Student: How can a nanobody grip a surface where exposed leucines lie among charged side chains and polar loops? That is the problem at this site on Cu-Zn superoxide dismutase.

Target sequence: MVKAVAVVRGDSTVKGIVTFEQASESEPTTVSWEISGNDPNALRGFHIHQFGDNTNGCTSAGPHFNPFGKNHGAPEDSERHVGDLGNITTDANGVAKGAKQDSLIKLFGENSILGRTVVVHSGTDDLGKGGHPDSLKTGNAGGRPACGVIGFSS

Starting nanobody: QVQLQESGGGLVQAGGSLRLSCAASGSISEFLLVGWYRQAPGKQRELVAHSFRGSSTEYADSVKGRFTISRDNAKNTVYLQMNSLKPEDTAVYYCNALRKSSGGKEYYYWGQGTQVTVSS

Modelled complex:
């Protein structure tokens, strides 16, 4: 069992916590989040980016974590970045709280997400299906109002 | 401007079924997503289901296995099939949709709501 956490914040009202748990490398990873300060009743892109580098805020985290060189997609697509976790949904108070399992992100091995950055985007991830030039790269999800480096948790 | 109008609400006994419809004034193929939310008395509005362009769907945990969202592009209508209804499903149900422009600007549309009441 490995547990990880990211404290998501930035130069914005968006803030919160994302947790990750994985029993073993062969088991799915459970991702849980509670993030406030967003627009109400909206979808926001939710991705793991390659670098745990916050020296230039969330921009220095680099691109989506994509160790296998694929196009951007939905979490359920075979064609997706490892970091492509889709959208989180905000409630009437602008709070996104939820959990899901993912089979592609890992807390073990050389493609572990530990030391990388989770980013909550300013717009909706089109899941590679928006028909925009950036759909297959970023899901046209907009800017990066908040992010956090993923570290070991107790 | 796109308008959304829900129908199919009503009173139903626990264990029963209802099918909600949401008619759009324009083509539903233009939307990145369509969905259903609900609001029970004294509660905040909550997601029930989303259907993304393509095959992706998402359901609230409380309705998984009982509710099914679907689209009919020919009729420009979104459906919510609700089976095995429970008193806690009592709420006003709202259809919504998202259109995203080429410039990335997001346009959300909401219907007026339809009441669903599940009696025990």
């Amino acid at each position: 069992m490995v547990k990880a956490v990211a404290v998501v914040r930035g130069d914005s009202t968006v803030k919160g916590i994302v947790t990750f748990e994985q029993a073993s490398e062969s088991e799915p990873t459970t991702v849980s989040w509670e993030i406030s300060g967003n627009d109400p009743n909206a979808l926001r892109g939710f991705h793991i980016h390659q670098f745990g580098d916050n020296t230039n805020g969330c921009t220095s985290a680099g691109p989506h974590f994509n160790p296998f060189g694929k196009n951007h997609g939905a979490p359920e697509d075979s064609e997706r970045h490892v970091g492509d976790l889709g959208n989180i949904t905000t409630d009437a108070n602008g709070v996104a709280k939820g959990a899901k399992q993912d089979s592609l992100i890992k807390l073990f091995g050389e493609n572990s997400i530990l030391g990388r950055t989770v980013v909550v985007h300013s717009g909706t991830d089109d899941l590679g299906k928006g028909g925009h030039p950036d759909s297959l790269k970023t899901g046209n999800a907009g800017g990066r109002p908040a992010c956090g480096v993923i570290g070991f948790s107790s | 401007q796109v308008q959304l109008q829900e129908s199919g609400g009503g009173l139903v006994q626990a264990g029963g079924s209802l099918r909600l419809s949401c008619a759009a004034s324009g083509s539903i193929s233009e939307f990145l997503l369509v969905g259903w939310y609900r609001q029970a008395p004294g509660k905040q509005r909550e997601l029930v289901a989303h259907s993304f362009r393509g095959s992706s769907t998402e359901y609230a945990d409380s309705v998984k296995g009982r509710f099914t969202i679907s689209r009919d592009n020919a009729k420009n209508t979104v459906y919510l099939q609700m089976n095995s209804l429970k008193p806690e499903d009592t709420a006003v149900y709202y259809c919504n949709a998202l259109r995203k422009s080429s410039g990335g600007k997001e346009y959300y549309y909401w219907g007026q709501g339809t009441q669903v009441t599940v009696s025990s």

Tutor: It must cover nonpolar surface while compensating polar groups for the water they lose. All structures and binding changes here are computational predictions, unconfirmed by measurement. Numbering is sequential along each chain, not an antibody scheme. Each variant is built on the best design so far, the template.

Student: What does L33F/S56R do?

Tutor: Binder L33 in CDR1 rests against target L43, and S56 in CDR2 hydrogen-bonds to target E76. The variant ranks far lower, with no reliable pose. Phenylalanine may crowd the leucine, or arginine may not fit where serine does; their effects can't be separated.

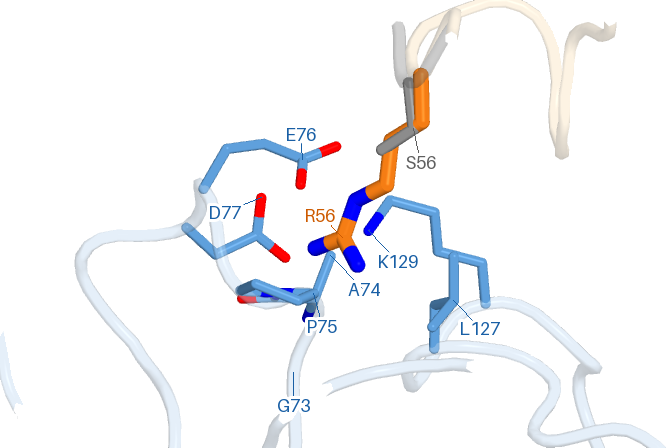
S56R overlaid on the template's pose, with the old side chain gray, the new one orange and target residues, including E76 and D77, blue. These views use one predicted model apiece and draw its polar contacts as dashes; the text goes by what most predictions agree on, which may be fewer bonds.

Student: And K100Q, in CDR3?

Tutor: The lysine donates hydrogen bonds to the backbone of target T124 and N140. Replacing it is computed to be strongly unfavorable, and no convincing complex emerges. Glutamine, shorter and neutral, probably cannot bridge those carbonyls.

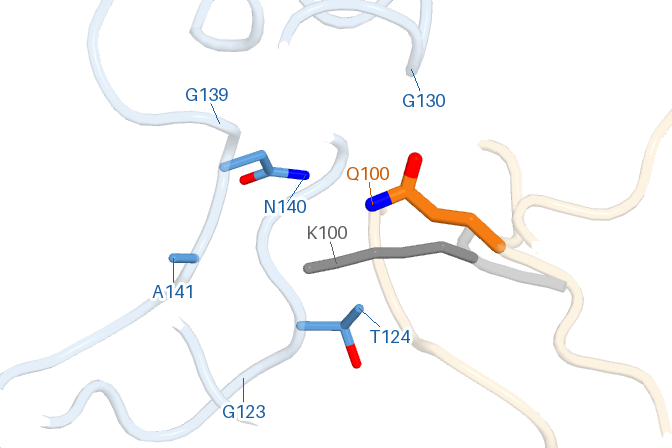
K100Q overlaid on the template's pose, near target T124 and N140.

Student: How about E58Y/L98H?

Tutor: E58 in CDR2 grazes target T89, while L98 in CDR3 leans on target T124. This pair is predicted to bind much more weakly, and its placement is uncertain. Either the bulky tyrosine or the more polar histidine could be responsible.

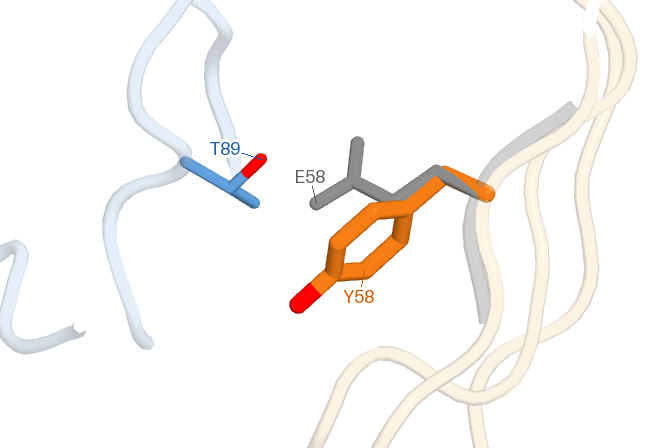
E58Y overlaid on the template's pose, beside target T89.

Student: What happens with L32F/R53F/L98V?

Tutor: L32 in CDR1 contacts target T124 and D126, R53 in CDR2 brushes target K129 and G130, and L98 meets target T124. The ranking is about level, so the template stays. F53 now lies against target K129 and G130, but F32 keeps only target T124, and V98 loses steady contact. Elsewhere, binder Y108 gains a hydrogen bond to target R44, while binder S56 loses its own. Gains and losses may cancel.

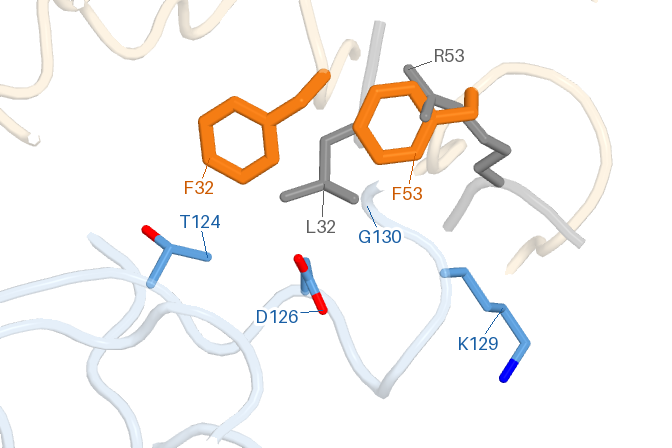
L32F/R53F with target T124, D126, K129 and G130.

Student: And F52N/Y108E?

Tutor: F52 in CDR2 covers target L43 and L127; Y108 in CDR3 touches target A42 and hydrogen-bonds to target T124. The variant ranks far lower and lacks a dependable pose. Removing both rings may cost too much packing, or the added charge may be poorly accommodated.

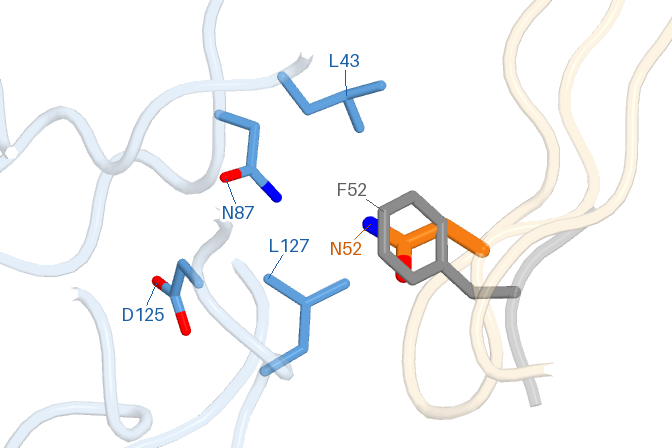
F52N overlaid on the template's pose, near target L43 and L127.

Student: What about L33V?

Tutor: L33 sits against target L43. The variant is predicted to bind much more tightly and becomes the template. Valine touches that same leucine, so the contacts alone don't explain the gain. Perhaps a shorter, beta-branched side chain fits with less strain.

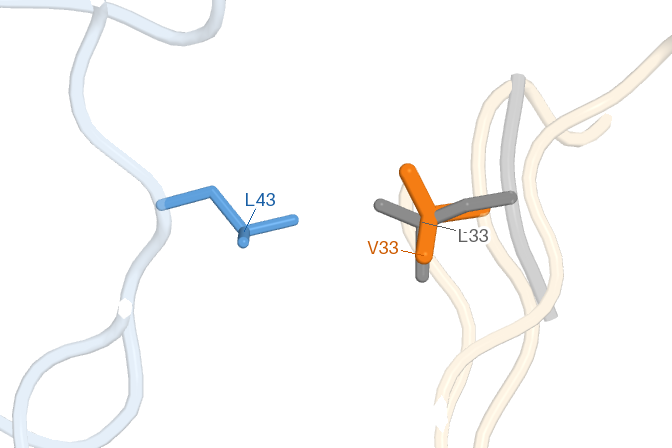
L33V beside target L43.

Student: How does F52Q fare?

Tutor: The phenylalanine spans target L43 and L127. Predicted binding is essentially unchanged, and F52 stays. Glutamine keeps target L127 and hydrogen-bonds to target N87 and the D125 backbone, while binder Y108 loses its packing with target A42. The polar bonds plausibly offset the lost nonpolar contact.

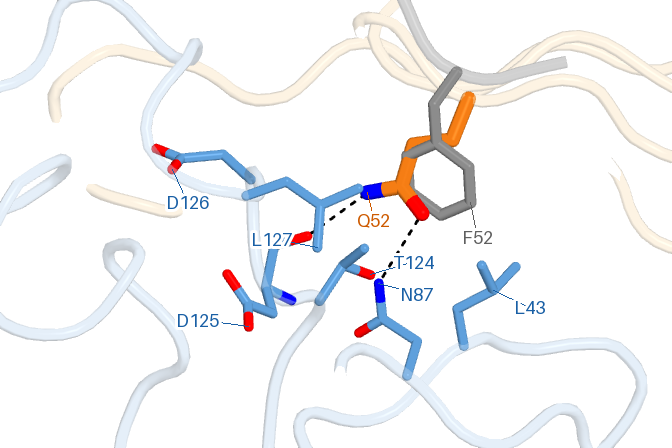
F52Q among target L43, N87, D125 and L127.

Student: And G54D, in CDR2?

Tutor: The glycine only skims target K129. This replacement is computed to be highly unfavorable, leaving no trustworthy pose. Despite the nearby lysine, an acid may suffer from the target's neighboring carboxylates, or the loop may need glycine's flexibility.

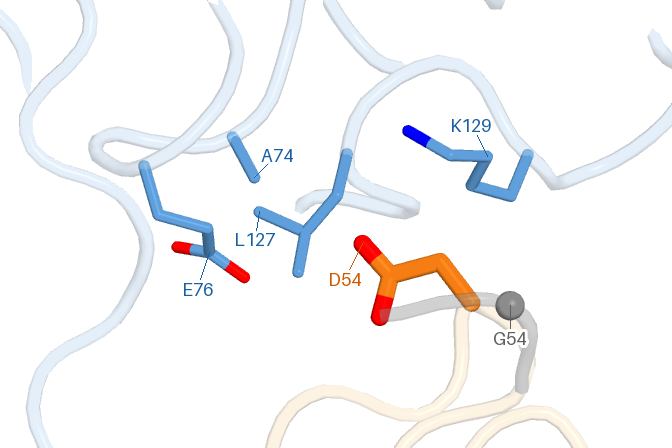
G54D overlaid on the template's pose, near target E76 and K129.

Student: What does Y108N do?

Tutor: In this template the tyrosine rests on target A42. The variant ranks higher, so Y108N joins L33V. Asparagine makes no steady target contact, which leaves the gain unexplained, though the ring appears dispensable.

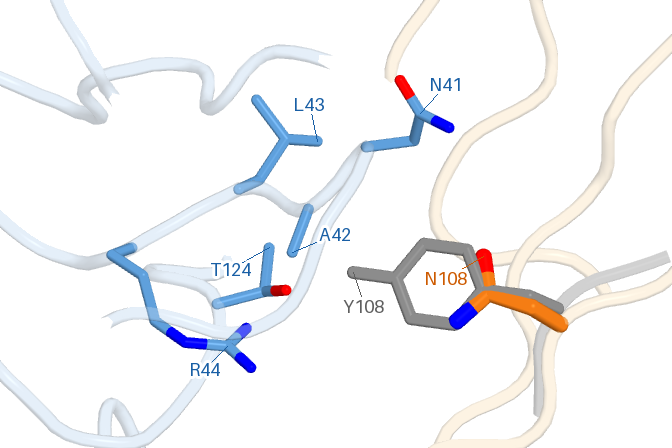
Y108N with target A42, R44 and T124.

Student: How about S102G, in CDR3?

Tutor: The serine lightly touches target H132. The variant ranks about the same and isn't kept. Glycine's backbone hydrogen-bonds to that histidine, while framework L47 loses contact with target T89. The serine side chain seems to contribute little.

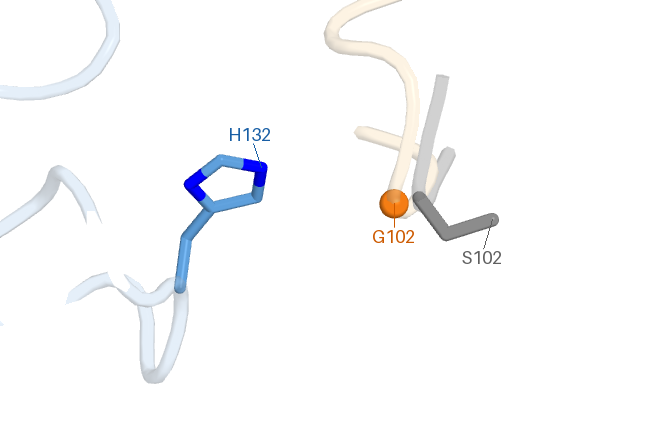
S102G beside target H132.

Student: And S55G/E58D, both in CDR2?

Tutor: S55 has no lasting target contact, and E58 just reaches target L43 and T89. The pair is computed to be favorable, and both enter the template. G55 also lacks a steady partner, and D58 only grazes target T89. These contacts explain little; an easier turn or a shorter acid might help.

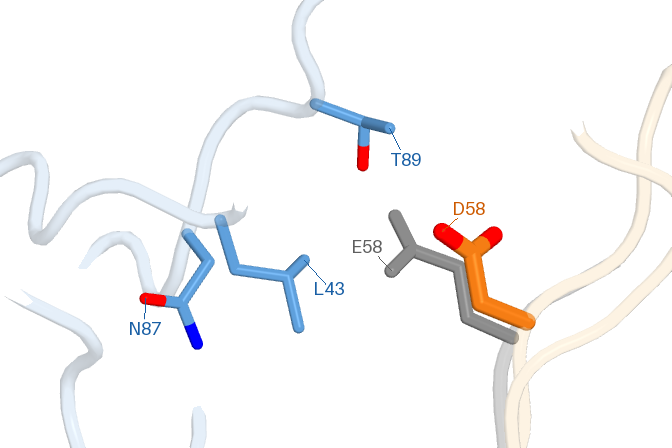
E58D near target L43, N87 and T89.

Student: What happens with E106Q, in CDR3?

Tutor: The glutamate forms a salt bridge with target R44 and nestles against target T124, hydrogen-bonding to its side chain and backbone. The variant is predicted to bind far more weakly, without a credible pose. Since glutamine is nearly the same size, the carboxylate's charge and accepting oxygens probably matter.

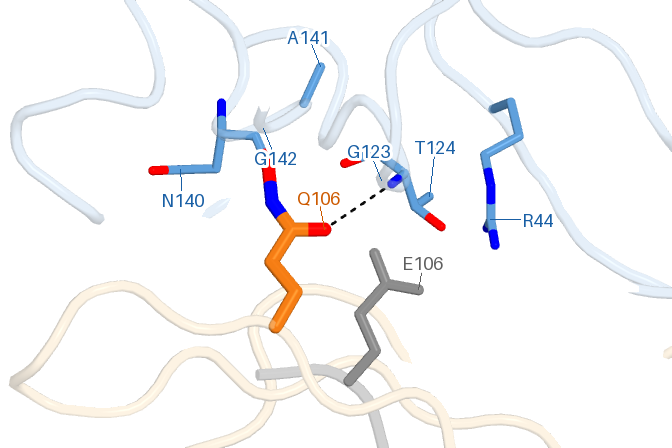
E106Q with target R44, G123 and T124.

Student: And V34M/F52Y/G103S?

Tutor: Of these, only F52 steadily contacts the target, at L43 and L127; V34 is in CDR1 and G103 in CDR3. The combination ranks higher, and all three are carried forward. Tyrosine retains both leucines and adds a hydrogen bond to target N87, while M34 and S103 have no steady target partners. That makes tyrosine a plausible contributor, but no variant isolates it.

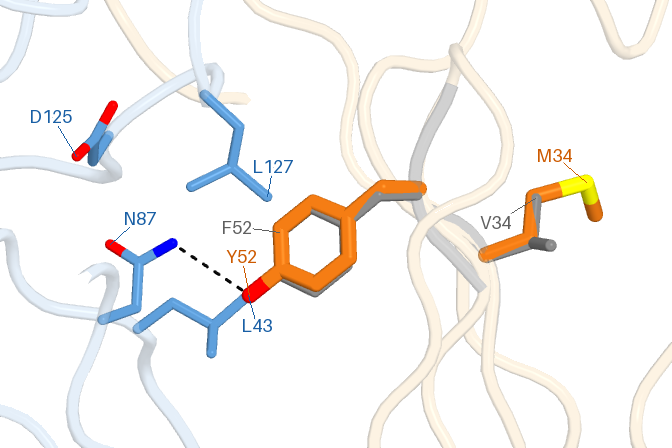
V34M/F52Y with target L43, N87 and L127.

Student: What about L32I/Y52R/K100F?

Tutor: L32 meets target T124 and D126, Y52 engages target L43, L127 and N87, and K100 bonds to the backbone of target T124 and N140. Together the replacements are computed to be very unfavorable, with no well-defined complex. Phenylalanine's side chain cannot donate lysine's hydrogen bonds, although the other replacements may also hurt.

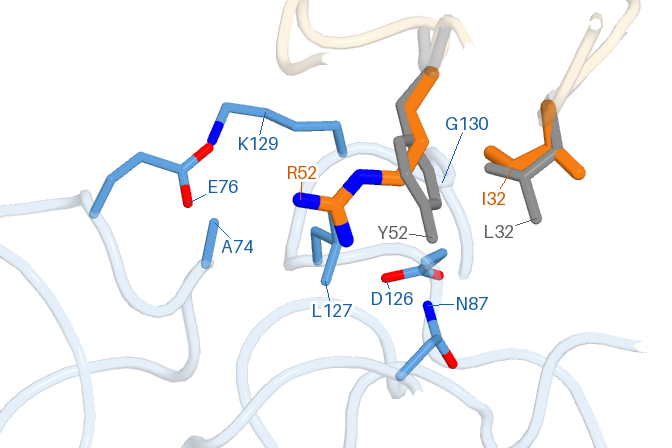
L32I/Y52R overlaid on the template's pose, near target N87, D126 and L127.

Student: How does G54E fare?

Tutor: G54 makes only glancing contact with target K129. The variant ranks far lower. Glutamate presses against target L127 and K129 but brings its charge close to target D77. Repulsion would fit both acidic replacements here, as would a need for glycine.

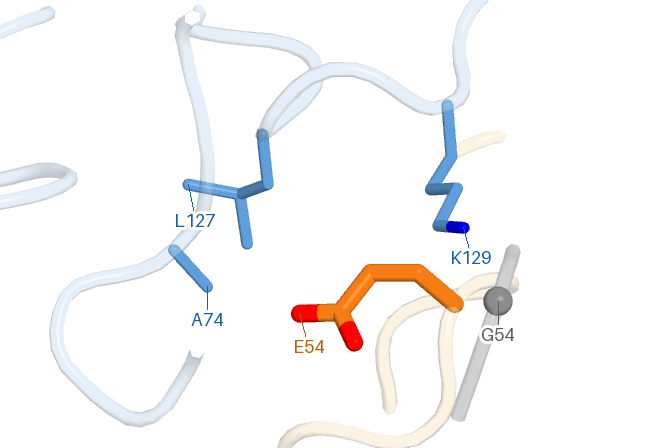
G54E beside target A74, L127 and K129.

Student: And R53F/K100M?

Tutor: Both original residues hydrogen-bond to target backbone in this template, R53 at G130 and K100 at T124 and N140. The variant is predicted to bind much more weakly, and its pose is unresolved. R53F appears earlier in a roughly neutral combination, so suspicion falls on losing lysine's ammonium group, though that remains an inference.

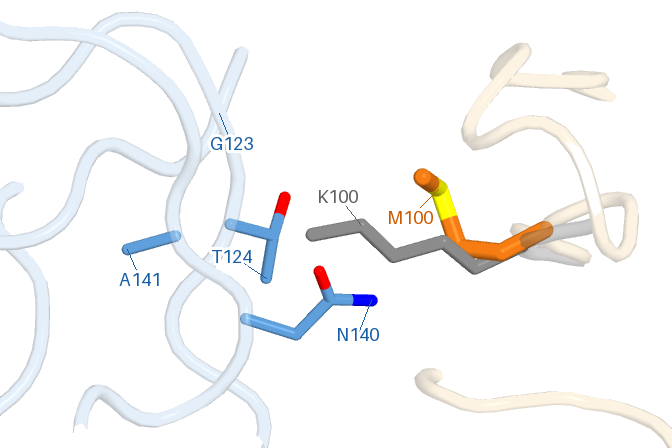
K100M overlaid on the template's pose, near target T124 and N140.

Student: Which design is best overall?

Tutor: The one carrying L33V/V34M/F52Y/S55G/E58D/G103S/Y108N. It ranks far higher than the start and has a confidently predicted interface.

Its sequence: QVQLQESGGGLVQAGGSLRLSCAASGSISEFLVMGWYRQAPGKQRELVAHSYRGGSTDYADSVKGRFTISRDNAKNTVYLQMNSLKPEDTAVYYCNALRKSSSGKEYNYWGQGTQVTVSS

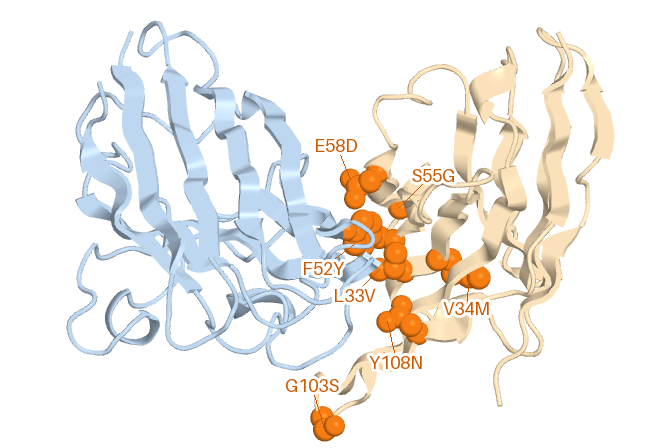
The whole final complex, with the target pale blue, the binder pale orange and side chains that differ from the start as orange spheres.

Student: So what does this target want from a binder?

Tutor: The predictions favor two charged anchors in CDR3: lysine at 100 for the backbone of target T124 and N140, and glutamate at 106 for target T124. The glutamate's salt bridge to target R44 appears in some models, but not the final one.

Around target L43, they favor compact valine at binder position 33. At 52, the best design has tyrosine, which covers both target leucines and bonds to target N87, though glutamine's tie with phenylalanine suggests a ring isn't essential. Binder L32 and L98 add packing against target T124, and asparagine is preferred over tyrosine at 108.

They argue against acids in place of G54 and against neutralizing either anchor, even with glutamine. Extra bulk at 33 or 58 is also suspect, but that evidence comes only from paired replacements.